Designing a minibinder against a Rid family hydrolase

The target, a Rid family hydrolase from Rhodococcus hoagii: MSVPVIPAGMEHVYLHWHIAPAVRAGNFVICSGVLGQHPDGTVPSDPAAQFVLAFENLERVLAAAGAVLAQVVELVTFHTDLEGDLGSFTTIKEQFIRQPYPAWTAVGVTRLGAGSIVPPRVEMKATAYLVDTPWPLSSTP

The starting binder, 65 residues long: SELTTISITRPFKNGDFTFNFYVDSDTGEIVGYSIEPSNPRPDLEDAAEARRVPRELYDEVRRAR

In silico complex, binder last:
């Protein structure tokens, strides 16, 4: 019915934190939230660089499921400074997200992540829809 | 707990794709997979075809354990 999708190098996330980076469920790819962070957990101090990295990290998770950003149908973004960041975030989002646009909800939150010296400013949770290749494939004659 | 990774690489029109299957070393169960294209932004037609491969290979990978 559903199967975890674990990008190469993210096995630790699954084994130790018990989080699937994404789950393939029928026609959907349901992603865990991604941060604009490097593999070592550090976060760019420049907010624009952080937002670009967040979209790039999302692309990597989607790619492991065989998906691309264009197939994202729902995007939920969590922002620690929604009012201050929304303009710049939206500008960067337009570089990655093109028509047809996903449903998008942006929410302000107090804190994201834990323990990083530069705290994350955004977390992105995406759902992609893959009409052409359901998983698992149904049995047909 | 540990994972054994079984990887299969296949050529596609616009690059290679590696299919990783993660097998729990204790139970022998496939716990997950990933698709790893040689081009990080692969052609959409290749990606659509590649998405079928993990399902098609699932039983073959189980037998190899």
């Amino acid at each position: 019915m559903s199967v975890p999708v674990i990008p190469a190098g993210m096995e630790h996330v699954y084994l130790h934190w018990h989080i699937a980076p994404a789950v393939r469920a029928g026609n959907f790819v349901i992603c865990s939230g991604v941060l604009g962070q490097h593999p070592d957990g550090t976060v760019p101090s420049d907010p624009a660089a952080q937002f670009v990295l967040a979209f790039e990290n999302l692309e990597r998770v989607l790619a492991a499921a065989g998906a691309v950003l264009a197939q994202v149908v729902e995007l939920v973004t969590f922002h620690t400074d929604l009012e201050g960041d929304l303009g710049s975030f939206t500008t960067i989002k337009e570089q990655f997200i093109r028509q047809p646009y996903p449903a998008w909800t942006a929410v302000g939150v107090t804190r994201l992540g834990a323990g990083s010296i530069v705290p994350p400013r955004v977390e992105m949770k995406a759902t992609a829809y893959l009409v052409d290749t359901p998983w698992p494939l149904s049995s047909t004659p | 707990s540990e994972l054994t990774t079984i990887s299969i690489t296949r050529p596609f029109k616009n690059g290679d794709f590696t299919f990783n299957f993660y097998v729990d070393s204790d139970t022998g169960e496939i716990v997950g997979y990933s698709i790893e294209p040689s081009n990080p932004r692969p052609d959409l037609e290749d990606a659509a075809e590649a998405r079928r491969v993990p399902r098609e290979l699932y039983d073959e990978v189980r037998r190899a354990r």

The binder's third strand pairs with the target's backbone at Pro4, Ile6 and Ala64, while its first two strands meet Glu11 and Leu15 on a target helix. The binder's helix lies near target loop residues Gly66, Val68, Leu130 and Asp132. All structures here are computed, as is every verdict on whether binding rises, falls or holds; nothing is measured. Each variant is compared with the baseline, the best design so far, and mutations always refer to the binder.

1. Leucine 44 to alanine, with arginine 62 to leucine, is predicted to bind more tightly. Both sit in the helix. Ala44 gives up the leucine's packing against target Val68, and position 62 makes no lasting contact either way. Binder Glu36 gains a hydrogen bond to the backbone of target Ala8, which may help, though the mutated sites explain little. Both mutations enter the baseline.

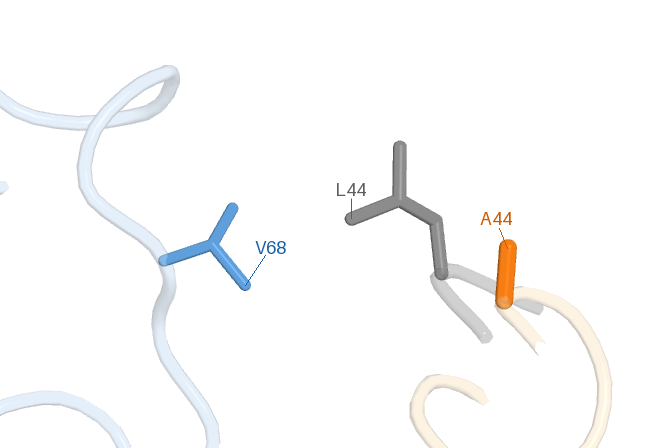
Leucine 44 to alanine near target Val68, with the old side chain gray, the new one orange and target residues blue. Throughout, dashed lines are the polar contacts of just the one model drawn; the text counts only contacts that most of the models share.

2. Glycine 32 to alanine, tyrosine 33 to phenylalanine and leucine 62 back to arginine together make computed binding go down. In the third strand, Ala32 now rests against target Pro4 and Ile6. Phe33 keeps the backbone pairing and trades target Pro136 for Arg24, while position 62 stays out of contact. These changes offer no clear cause, and the baseline stands.

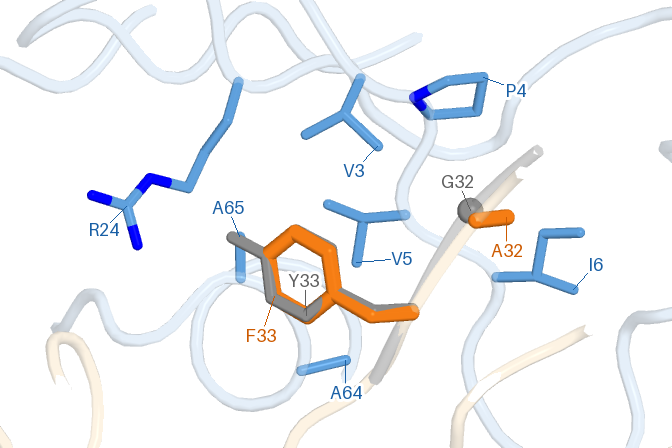
Tyrosine 33 to phenylalanine and glycine 32 to alanine, with target Val3 through Ile6 and Arg24.

3. Aspartate 43 to serine is expected to enhance affinity. This loop position goes from no stable contact to just grazing target Val68. The benefit may be indirect, since binder Ala47 settles against target Gly66 and binder Arg55 against Thr133, although binder Arg51 also nears the like-charged target Arg24. Ser43 is carried forward.

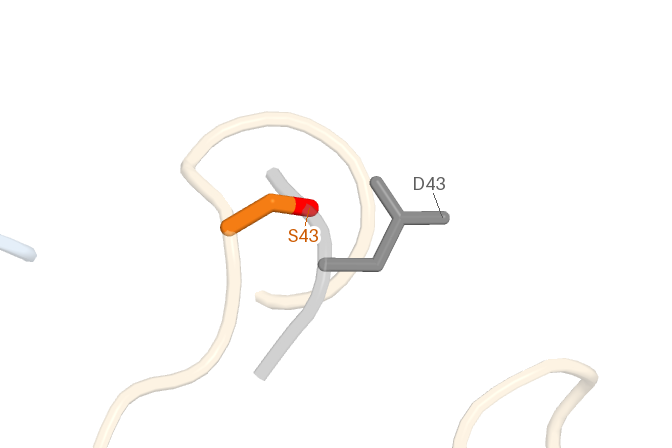
Aspartate 43 to serine, with the old binder laid onto the new pose and no target residue close enough to draw.

4. With leucine 3 to lysine and arginine 55 to leucine, computed binding drops sharply. Lys3, in the first strand, still meets target Leu15 but brings a charge to a greasy contact. In the helix, Leu55 still touches target Trp135 but cannot make the arginine's hydrogen bond to the Thr133 backbone. Either could be costly, and neither is kept.

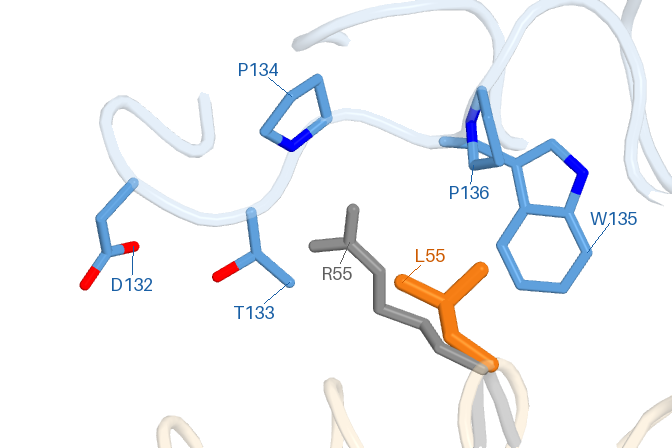
Arginine 55 to leucine beside target Asp132 through Pro136.

5. Isoleucine 35 to phenylalanine plus glutamate 36 to valine is expected to be a much weaker binder. In the baseline, these third-strand residues hydrogen-bond to the backbone of target Ala64 and Ala8, respectively. The variant cannot be placed reliably on the target, so its contacts are unknown, and it is dropped.

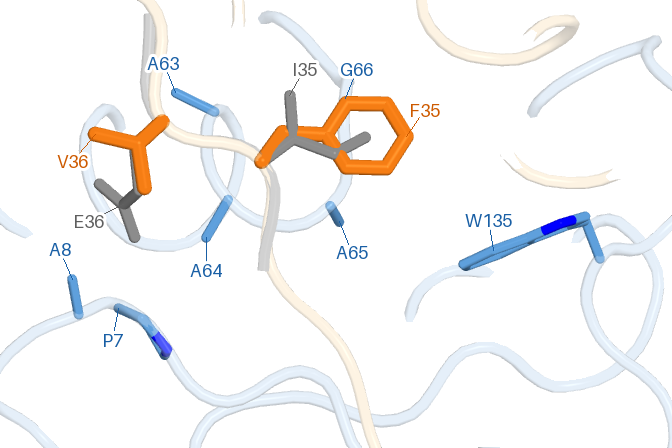
Isoleucine 35 to phenylalanine and glutamate 36 to valine, with target Pro7, Ala8 and Ala63 through Gly66.

6. Glutamate 36 to aspartate, alanine 44 to leucine and proline 54 to methionine raise computed binding. The shorter Asp36 loses the hydrogen bond to target Ala8, but Leu44 reaches target Gln71, and Met54 lies against target Trp135, which the proline only brushed. Flexible, nonpolar methionine suits an aromatic ring, so better packing plausibly outweighs the lost bond. All three join the baseline.

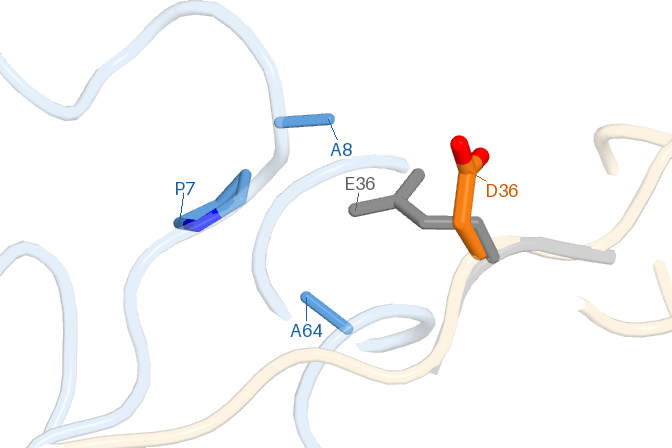
Glutamate 36 to aspartate near target Pro7, Ala8 and Ala64.

7. Leucine 3 to isoleucine, with isoleucine 35 to valine, leaves predicted affinity about the same. Ile3 still meets target Leu15, and Val35 preserves both the packing and the backbone bond at target Ala64. Similar nonpolar side chains seem able to do these jobs. The baseline is unchanged.

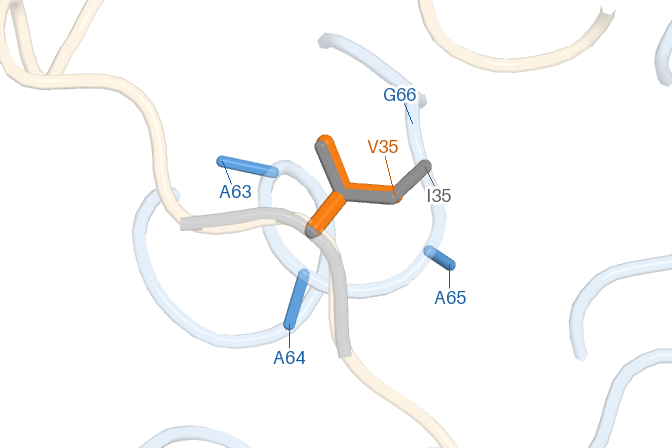
Isoleucine 35 to valine beside target Ala63 through Gly66.

8. Tyrosine 33 to phenylalanine, with aspartate 36 back to glutamate, is expected to be a stronger binder. Phe33 leaves target Arg24 but retains the backbone pairing and the nonpolar neighbors Val3, Val5 and Trp135. The longer Glu36 restores the bond to target Ala8, which could account for the gain. Both are adopted, and the result suggests that variant 2 may have suffered from its other mutations.

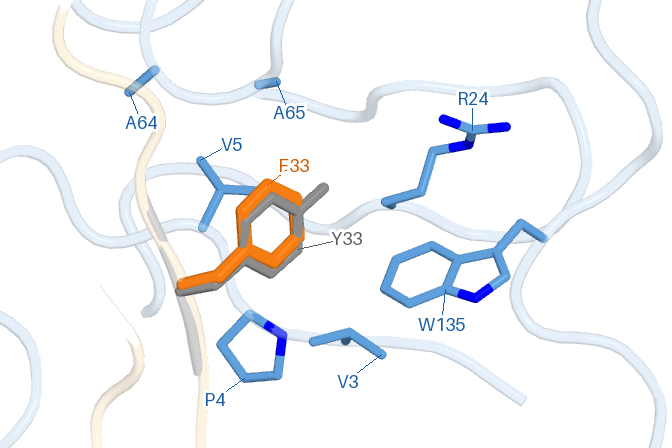
Tyrosine 33 to phenylalanine among target Val3, Val5, Arg24 and Trp135.

9. Leucine 3 to phenylalanine and arginine 41 to tyrosine give a variant predicted to bind more weakly. Phe3 spreads beyond target Leu15 to Ile6, Glu11 and Tyr14. In the loop, Tyr41 stays against target Glu59 but loses the salt bridge. Broader contact does not ensure a better fit, and the pair is discarded.

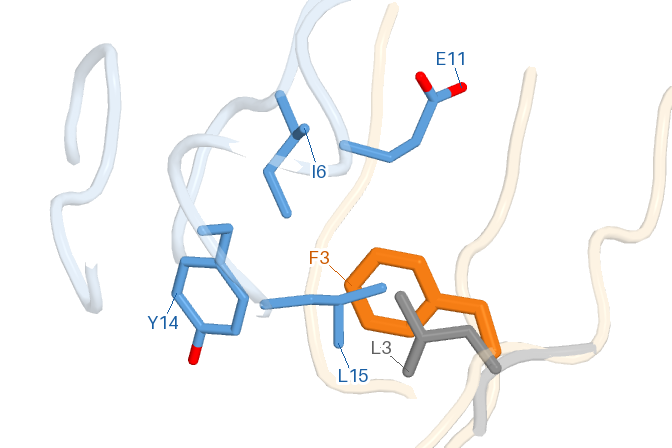
Leucine 3 to phenylalanine among target Ile6, Glu11, Tyr14 and Leu15.

10. Arginine 41 to isoleucine makes little difference to computed binding. Ile41 touches target Glu59 without a salt bridge, and binder Arg55 loses its bond to target Thr133. The bridge therefore looks dispensable, pointing to one or both aromatic rings as the trouble in variant 9. The baseline keeps Arg41.

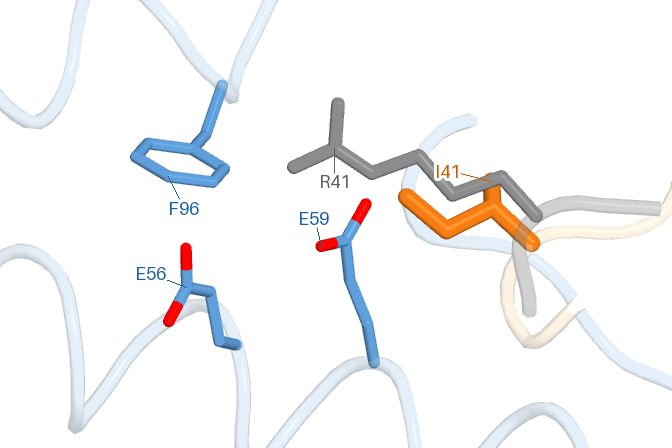
Arginine 41 to isoleucine near target Glu56, Glu59 and Phe96.

11. Phenylalanine 33 to arginine, with arginine 51 to glutamate, is expected to reduce affinity greatly. Arg33 loses target Val5 and puts positive charge near target Arg24. In the helix, Glu51 forms a salt bridge with Arg24 but forfeits the bridge to target Asp132 and the hydrogen bond to Gly66. The new charge pair apparently cannot cover these losses, and neither mutation stays.

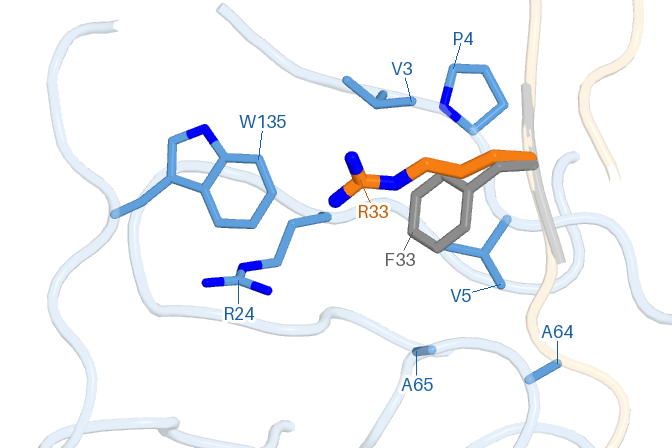
Phenylalanine 33 to arginine among target Val3, Val5, Arg24 and Trp135.

12. For isoleucine 35 to glutamate, glutamate 36 to phenylalanine and arginine 55 to valine, computed binding falls steeply. The original residues engage target Ala64, Ala8, Thr133 and Trp135. No trustworthy arrangement emerges for the variant, so contacts cannot single out a cause. The baseline holds.

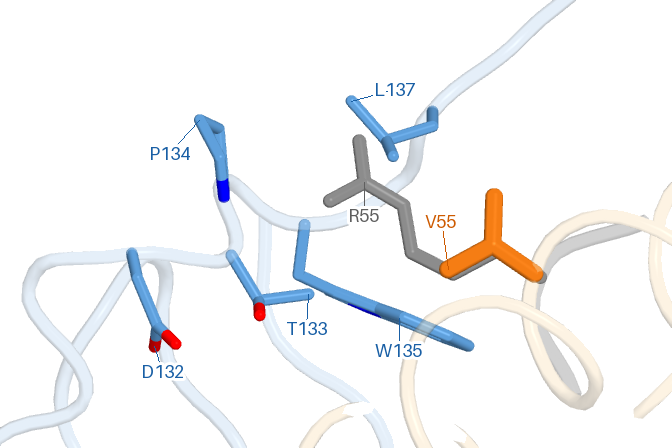
Arginine 55 to valine, with target Asp132 through Trp135 and Leu137.

13. Asparagine 20 to isoleucine, glutamate 36 to isoleucine and arginine 55 to alanine are predicted to weaken binding considerably. Position 20, in the second strand, loses its faint touch on target Ala8. Ile36 and Ala55 cannot make the side-chain hydrogen bonds to target Ala8 and Thr133, a plausible cost even though Ala55 still meets Trp135. None is retained.

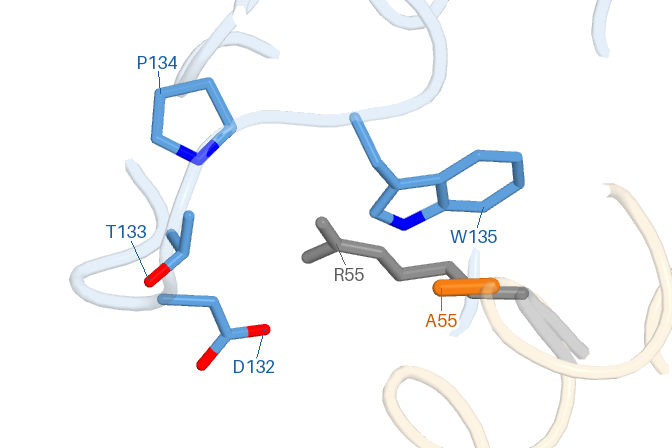
Arginine 55 to alanine beside target Asp132 through Trp135.

14. Serine 34 to glycine is expected to bind about as well as the baseline. This third-strand position gives up packing against target Pro7 and only skims Ile6 and Ala64. Binder Glu36 also loses its bond to target Ala8, so that bond alone seems not to be essential. Ser34 remains.

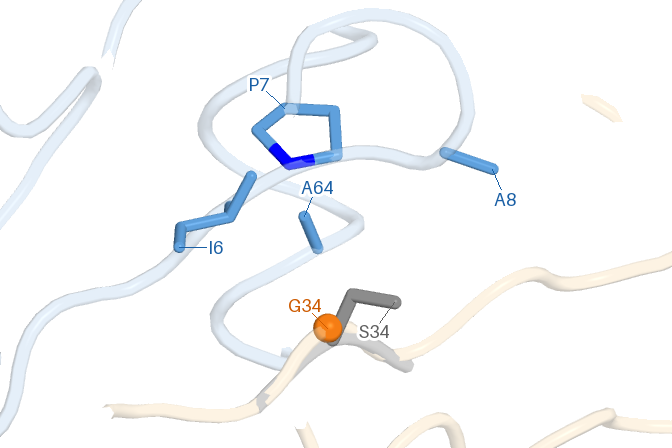
Serine 34 to glycine near target Ile6, Pro7, Ala8 and Ala64.

15. Glutamate 36 to phenylalanine, leucine 44 to serine and arginine 55 to isoleucine send computed binding far down. Phe36 finds no stable partner, and Ser44 leaves target Gln71 to graze Val68. Ile55 touches target Trp135 and Leu137 but lacks the Thr133 bond. Several losses probably add up, and the variant is set aside.

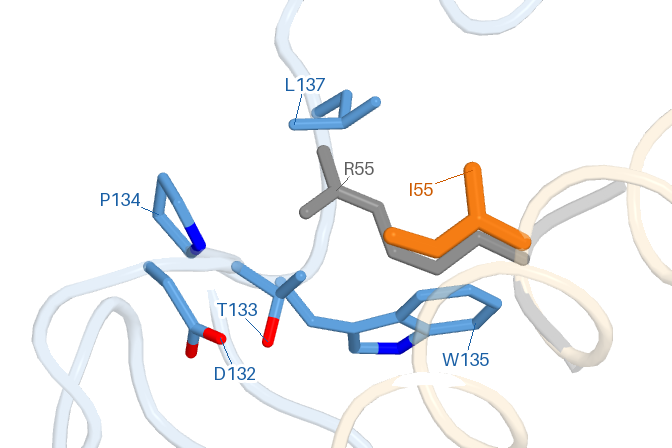
Arginine 55 to isoleucine near target Thr133, Trp135 and Leu137.

16. Arginine 51 to asparagine, with tyrosine 58 to glutamate, is predicted to bind far more weakly. Asn51 hydrogen-bonds to target Arg24 and Gly66 but loses Leu130 and the Asp132 salt bridge. Further along the helix, Glu58 shifts from target Trp135 to Leu137, and binder Met54 also leaves Trp135. Losing the bridge, the tryptophan packing or both could explain the drop. The baseline stays.

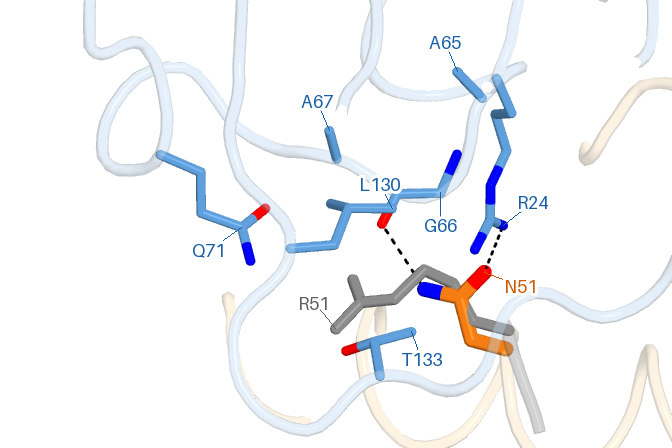
Arginine 51 to asparagine among target Arg24, Gly66, Leu130 and Thr133.

17. Leucine 3 to methionine, with alanine 47 to serine, leaves expected affinity essentially level. Met3 keeps target Leu15 and adds Glu11, while Ser47 in the helix, like the alanine, only skirts target Gly66 and Val68. Both changes appear tolerated, but neither is adopted.

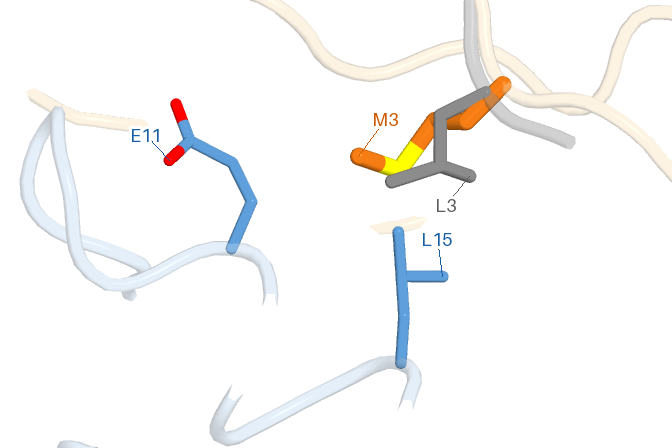
Leucine 3 to methionine beside target Glu11 and Leu15.

The best design is variant 8, which has a confidently modelled interface and is predicted to bind far more tightly than the start. It differs by Phe33, Ser43, Met54 and Leu62, and only Ser43 was tested alone.

Its sequence: SELTTISITRPFKNGDFTFNFYVDSDTGEIVGFSIEPSNPRPSLEDAAEARRVMRELYDEVLRAR

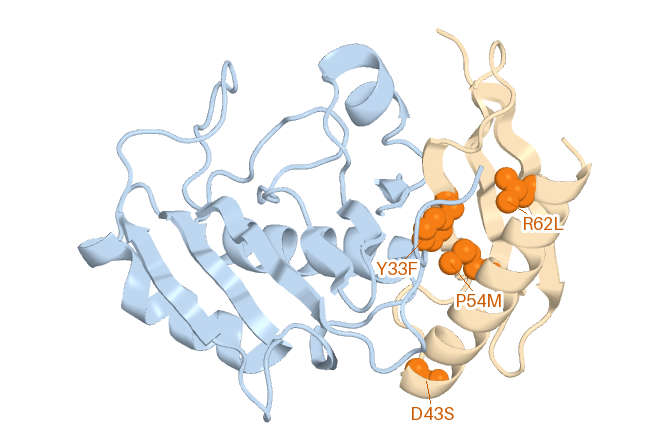
The whole final complex, target pale blue and binder pale orange, with side chains that differ from the start as orange spheres.

For this target, the predictions favor a strand that pairs with its backbone at Pro4, Ile6 and Ala64, supported by binder Tyr22 bonding to Ile6. That strand does well with an aromatic ring at 33 against target Val3 and Val5, isoleucine or valine at 35, and an acidic residue at 36, probably best as glutamate reaching Ala8. Binder position 3 suits a medium-sized aliphatic side chain or methionine against target Leu15, and 43 prefers serine to aspartate.

On the helix, the predictions favor Arg51 bridging to target Asp132, with Met54, Arg55 and Tyr58 gathered on target Trp135. Positions 34, 41 and 47 allow some variation. The changes to avoid are nonpolar replacements at 36 or 55, loss of Arg51, and new charges at 3, 33, 35 or 58. Each came with a large fall in computed binding, but always alongside other mutations, so its individual cost remains uncertain.